The starting design was a nanobody set against the helices and N-terminal loop of a DUF2294 family protein from Thermoleophilia.

Target: MQGADVPLEGPDLTEAISAAMIALYARVYDHDRTSAITYINEDVVVCILKDILTSEETRLVAEGLHGAVIDKRVAFQTETEDEFTAAIERLTQRRVVAFMSANQTSPGIASELFFLEPRDPAEPAVSALVDV

Starting nanobody: QVQLVETGGGLVQAGGSLRLSCATSGFDLDISLMGWYRQAPGKERELVASIIGGVAAIYADSVKGRFTISRDNAKNTISLEMNSLKPDDTAVYYCNIMDIIEPGGDNWGQGTQVTVSS

A model of the two together, with the target as the first chain:
Amino acid sequence: MQGADVPLEGPDLTEAISAAMIALYARVYDHDRTSAITYINEDVVVCILKDILTSEETRLVAEGLHGAVIDKRVAFQTETEDEFTAAIERLTQRRVVAFMSANQTSPGIASELFFLEPRDPAEPAVSALVDV
Amino acid sequence: QVQLVETGGGLVQAGGSLRLSCATSGFDLDISLMGWYRQAPGKERELVASIIGGVAAIYADSVKGRFTISRDNAKNTISLEMNSLKPDDTAVYYCNIMDIIEPGGDNWGQGTQVTVSS
């Protein structure tokens, strides 16, 4: 990360990733209740987003149309993959080699999972604590 | 070109308050990491607080509960509200902005001095 001369580490890094994912979601979904938490363990970044459904999506789920809601969320994640991975790479200063998403509608939860290129053991660690 | 102008520093007694502002241009603030950093004499520059897309992301442990970072979309400004100031908060405060998805230059202003007397 070149923007600050002070690289993010530990809880600062996981909080920044959570905020970035919320910001990227907010560009598409007008829904300000979404919260996020991020875990980093070695080469894996997991961001869990909660309260992801808009009022309209919640109504569609109640009407039994959860499949349409999931399809739209998958499309969003697919179309946004480059921005998700770019944000992770800029914040972690590591390359993303794989990206996966999952969605649940009852409750409204999503996960954004990133696999990072394995770290050279001689370099400083940037991983956050798993349990914070 | 990105422009960063810090204002609001000054001399204040311990326990007092200051509000720093950073006027910005040339960035999409919805997807930028915006932060306040500080540097005290003889110390390295440290992150104080940061915000992405209007969501406060980071506070240094030493300022949690006392400082608040915020963004004003209408004015393209990032602010740092500093309350319960301590002599240890004495430093030059800098604003910095980085787009989280597009490559871009790192810009620092000259900073604004905050001095907290005991």

Every structure and binding effect described here was computed, not measured. Numbering runs sequentially along each chain, without an antibody scheme.

CDR1 touched target Arg27 through Ile31, while CDR2 covered target Ala16, Ala19 and Ala20 with Ile52. CDR3 placed Ile100 and Ile101 against the helices and hydrogen-bonded through its backbone to target Arg90. Binder Tyr37, Asn96 and Asp106 met the N-terminal loop.

## Mutant 1

Asp30Tyr/Asp106Glu was predicted to diminish binding. Binder Asp30 had grazed target Ala23, and Asp106 had rested on target Gln2. The mutant could not be placed reliably, leaving the cause unclear.

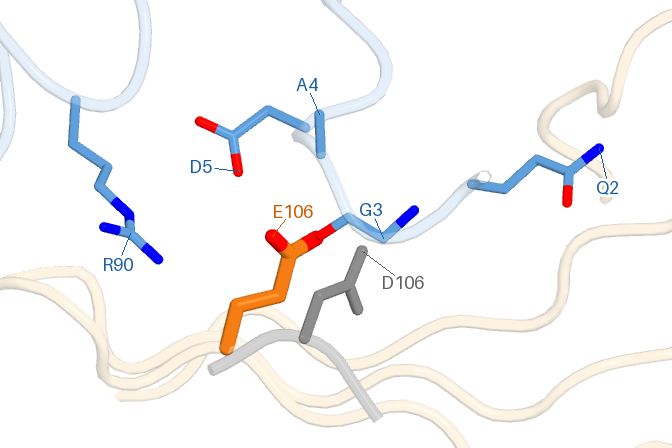
Asp106Glu near target Gln2, Gly3 and Asp5, with the old side chain gray, the new one orange and target residues blue. Each close-up shows one of several predicted models, with close polar atoms joined by dashes; a bond that most other predictions lack is treated as absent in the text.

## Mutant 2

Ile100Leu was predicted to boost binding and became the current lead. Isoleucine had touched target Ala20 and Ala87; leucine touched Ala87 and Leu91 and added a main-chain hydrogen bond to Ala87. Binder Ile31 also reached target Leu24. Branching farther from the backbone probably suited this nonpolar patch better.

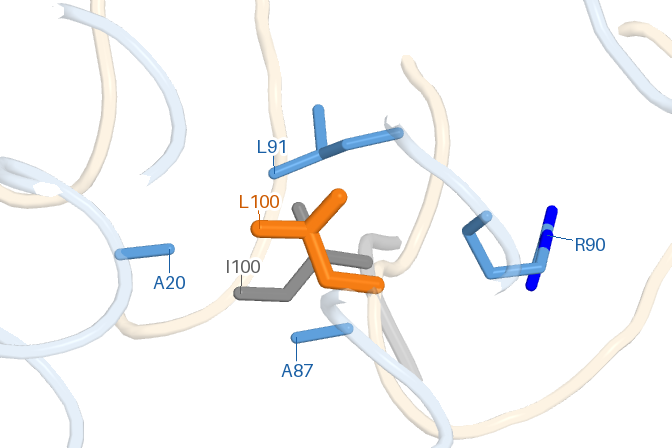
Ile100Leu among target Ala20, Ala87, Arg90 and Leu91.

## Mutant 3

Val55Thr/Asp99Pro/Asp106Asn boosted predicted binding and was carried forward. Binder residue 55 had no lasting contact before or after. Pro99 retained the backbone hydrogen bond to target Arg90, and Asn106 kept one to target Gly3, although packing on Gln2 disappeared. Proline may have stiffened CDR3, or shedding two negative charges may have helped against an acidic target.

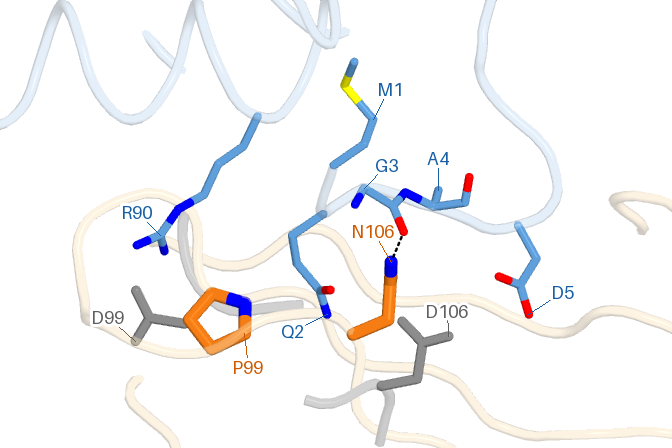
Asp106Asn and Asp99Pro with target Gln2, Gly3 and Arg90.

## Mutant 4

With Ile31Leu/Leu100Ile, predicted binding diminished. Binder Leu31 preserved the contacts with target Ala23, Leu24 and Arg27, whereas Ile100 traded target Leu91 for Ala20. Undoing the earlier gain at position 100 was the likelier cause, and the current lead stood.

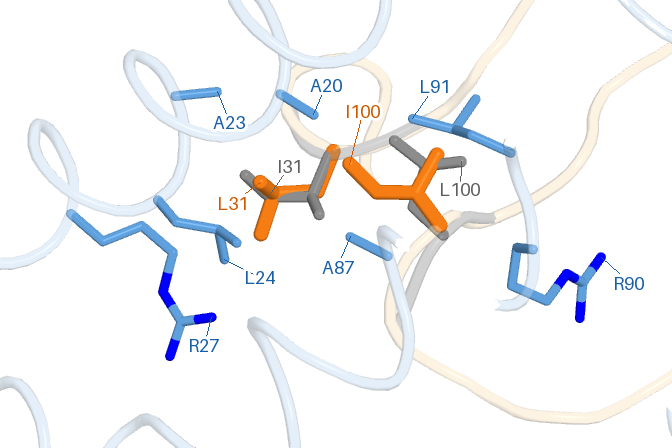
Leu100Ile and Ile31Leu beside target Ala20, Leu24, Arg27 and Leu91.

## Mutant 5

Ala56Phe/Met98Leu gave a predicted boost, and both substitutions were kept. Binder Phe56 lay against target Ala19, which alanine had only brushed. Leu98 held methionine's contact with target Arg90 and added Gly3 and Ala4, bridging helix and loop. Elsewhere, binder Leu47 met target Val6, and the Gly104 backbone hydrogen-bonded to target Arg90. Fuller packing from either substitution could explain the gain.

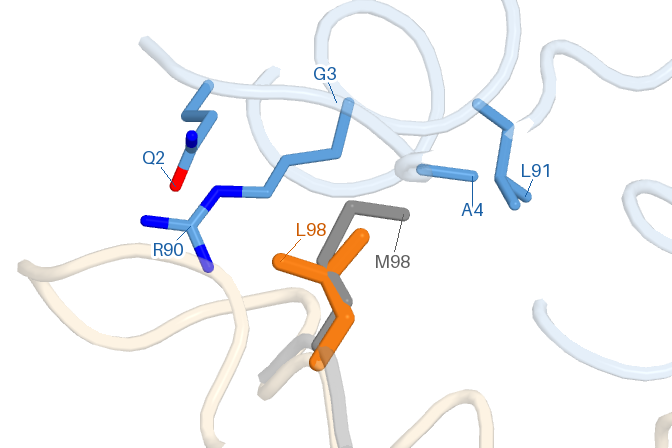
Met98Leu with target Gly3, Ala4 and Arg90.

## Mutant 6

Ile58Pro/Leu98Ile/Gly105Leu was predicted to diminish binding. Binder Pro58 scarcely reached target Asp12, Ile98 lost target Gly3 and Ala4, and Leu105 found no stable partner. Binder Phe56 picked up Asp12, but the salt bridge from binder Arg45 to target Asp5 vanished, as did the recent Leu47 and Gly104 contacts. A looser grip on the N-terminal loop was one plausible cost.

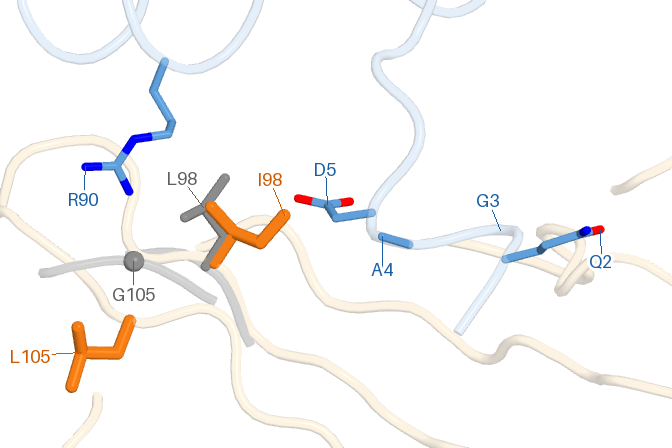
Leu98Ile and Gly105Leu near target Gln2 through Asp5 and Arg90.

## Mutant 7

Asp30Gln/Ile101Asn/Gly105His sharply diminished predicted binding. Binder Ile101 had packed against target Leu24 and Glu83; asparagine hydrogen-bonded to Glu83 but left Leu24. Gln30 and His105 offered little contact, while binder Arg45 and Leu98 lost interactions with the target's loop. New polar bonds apparently could not repay these losses.

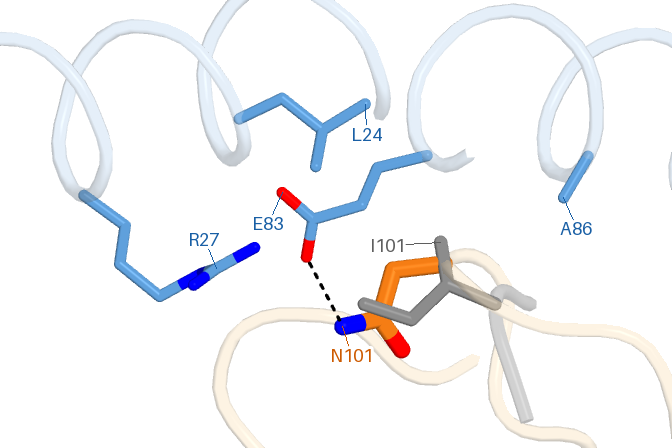
Ile101Asn beside target Leu24, Arg27, Glu83 and Ala86.

## Mutant 8

Leu98Trp/Gly105His was predicted to diminish binding greatly. Tryptophan kept target Arg90 but exchanged Gly3 and Ala4 for Asp5, and His105 again lacked a steady partner. Binder Leu100 stopped packing against target Ala87, and Asn106 lost its bond to target Gly3, suggesting that the large ring disturbed its neighbors.

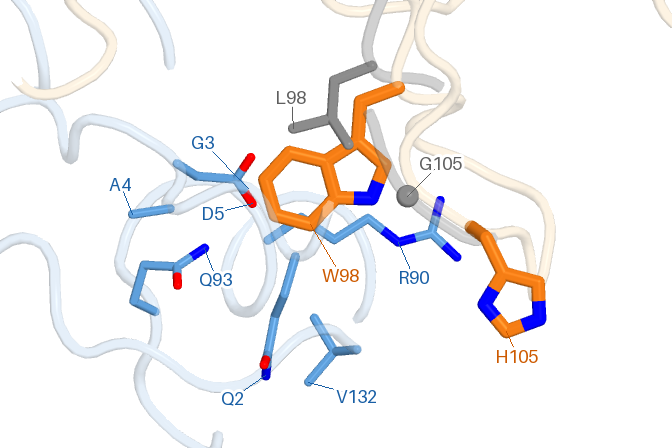
Leu98Trp and Gly105His with target Gly3, Ala4, Asp5 and Arg90.

## Mutant 9

Ile31Gln alone diminished predicted binding severely. Isoleucine had lain against target Ala23, Leu24 and Arg27, and the mutant had no dependable pose. A polar amide was probably a poor match for two nonpolar side chains and the hydrocarbon stem of arginine.

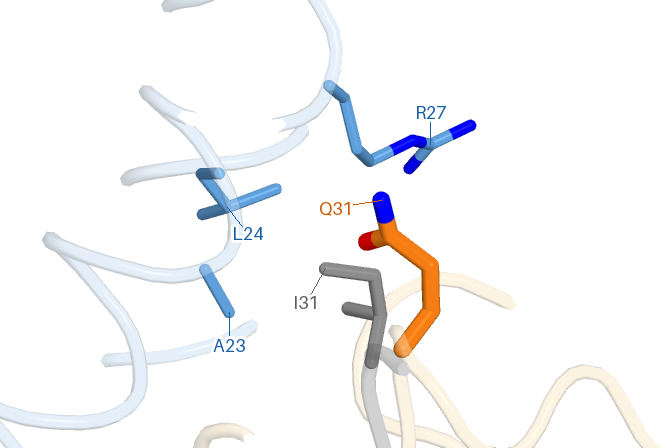
Ile31Gln, overlaid on the earlier design's pose, near target Ala23, Leu24 and Arg27.

## Mutant 10

For Ile101Tyr/Gly104Trp, the prediction was greatly diminished binding. Binder Ile101 had contacted target Leu24 and Glu83, and the Gly104 backbone had bonded to target Arg90. Two bulky rings may have crowded CDR3, but the placement was too uncertain to tell.

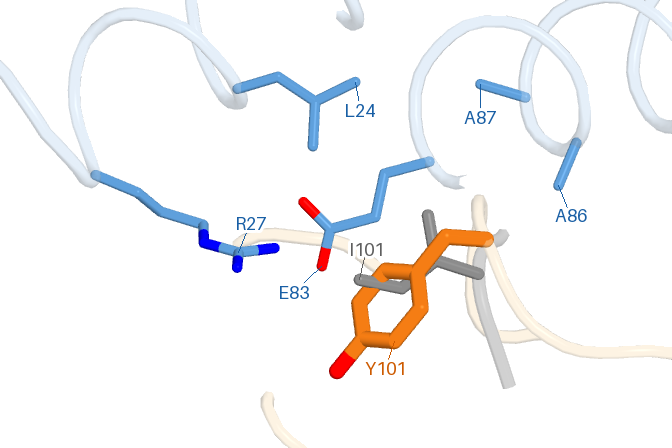
Ile101Tyr with target Leu24, Arg27, Glu83 and Ala87.

## Mutant 11

Leu33Ile/Ile58Leu/Pro103Leu was predicted to diminish binding steeply. Binder Ile58 had rested on target Asp12, while Leu33 and Pro103 had only skimmed the surface. No trustworthy pose emerged, and these modest contacts did not explain so large a loss.

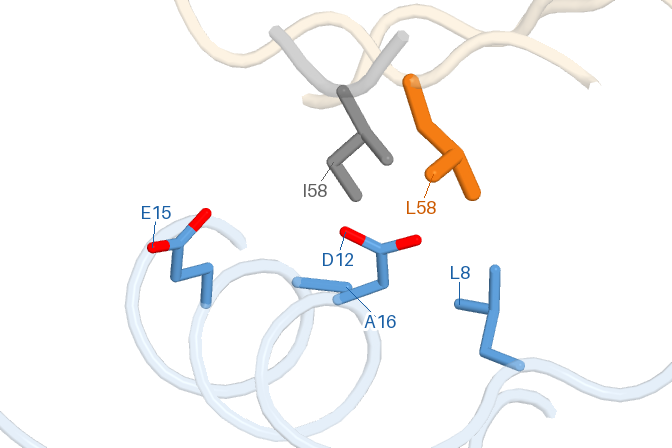
Ile58Leu near target Leu8, Asp12, Glu15 and Ala16.

## Mutant 12

Leu33Ile/Leu98Phe left predicted binding much diminished. The nanobody shifted, with Ile33 meeting target Leu91 and Phe98 leaving target Gly3 and Ala4 for Ala86. Despite other new contacts, binder Pro99 lost its bond to target Arg90, and Leu100 its packing on target Ala87. An aromatic ring at 98 again seemed to unseat CDR3.

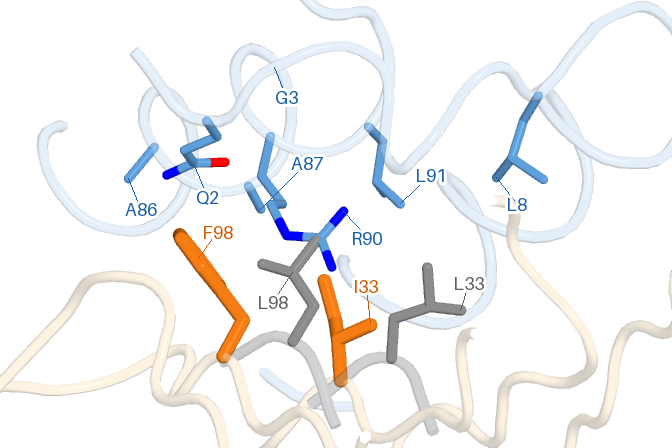
Leu98Phe and Leu33Ile among target Gly3, Ala86, Arg90 and Leu91.

## Mutant 13

Ile31Leu/Ile52Leu was predicted to boost binding and replaced the current lead. Binder Leu31 touched the same residues as isoleucine, while Leu52 extended beyond target Ala16 and Ala19 to Ala20 and Leu91. Binder Phe56 moved from target Ala19 toward Leu8 and Asp12, and Ile101 released target Leu24. The wider nonpolar reach of Leu52 was a plausible cause, though it was never tested alone.

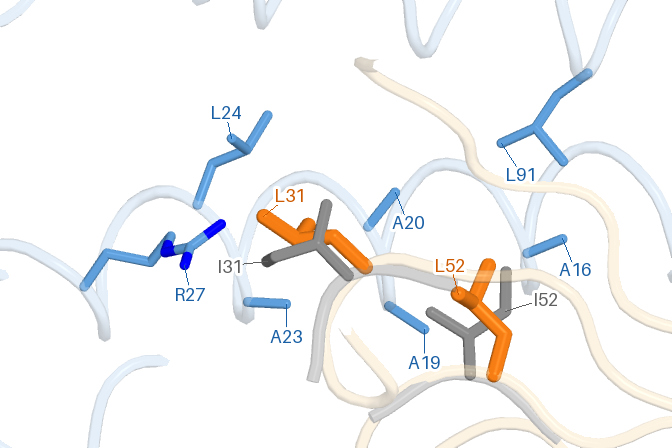
Ile52Leu and Ile31Leu with target Ala16, Ala20, Leu24 and Leu91.

## Mutant 14

Leu31Tyr/Leu52Val/Leu98Tyr drastically diminished predicted binding. The three leucines had covered the target's alanine-rich helical face and loop, and their replacements yielded no reliable pose. The tyrosines may have been too large, or valine too short.

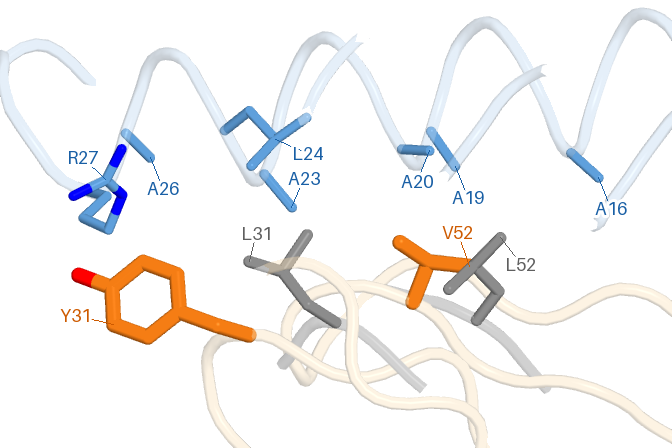
Leu52Val and Leu31Tyr along target Ala16, Ala19, Ala23 and Arg27.

## Mutant 15

Leu98Ile/Asn106Asp left predicted binding essentially unchanged and was not kept. Binder residue 98 moved from target Gly3 and Ala4 to Val6 and Arg90. Asp106 lacked asparagine's hydrogen bond but packed against the vacated pair, perhaps compensating.

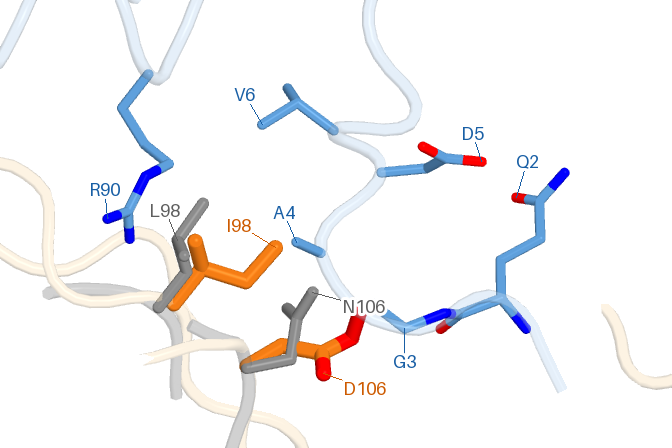
Leu98Ile and Asn106Asp near target Gly3, Ala4, Val6 and Arg90.

## What this target wants

Mutant 13 was the best design, with predicted binding far above the start. It carried Ile31Leu/Ile52Leu/Val55Thr/Ala56Phe/Met98Leu/Asp99Pro/Ile100Leu/Asp106Asn.

Final nanobody: QVQLVETGGGLVQAGGSLRLSCATSGFDLDLSLMGWYRQAPGKERELVASILGGTFAIYADSVKGRFTISRDNAKNTISLEMNSLKPDDTAVYYCNILPLIEPGGNNWGQGTQVTVSS

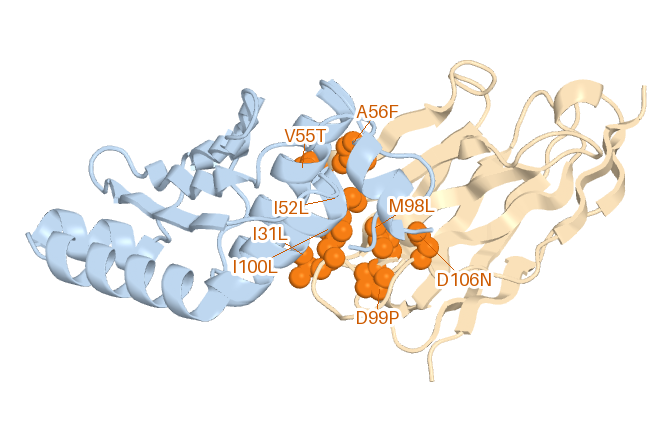
The final complex, with the target pale blue, the binder pale orange and side chains changed from the start as orange spheres.

The predictions favored medium-sized aliphatic side chains against the target's helices: leucine or isoleucine at binder position 31, leucine at 52 and 100, and isoleucine at 58 and 101, with phenylalanine alongside at 56. Only the gain from Leu100 was isolated. They also favored a CDR3 backbone able to hydrogen-bond to target Arg90 through Pro99, Glu102 and Gly104, with binder Leu98 and Asn106, or about equally Ile98 and Asp106, holding the N-terminal loop.

The clearest thing to avoid was polar glutamine at binder position 31. Aromatic rings at 98, and asparagine or tyrosine at 101, always accompanied large predicted losses, although each came with other substitutions.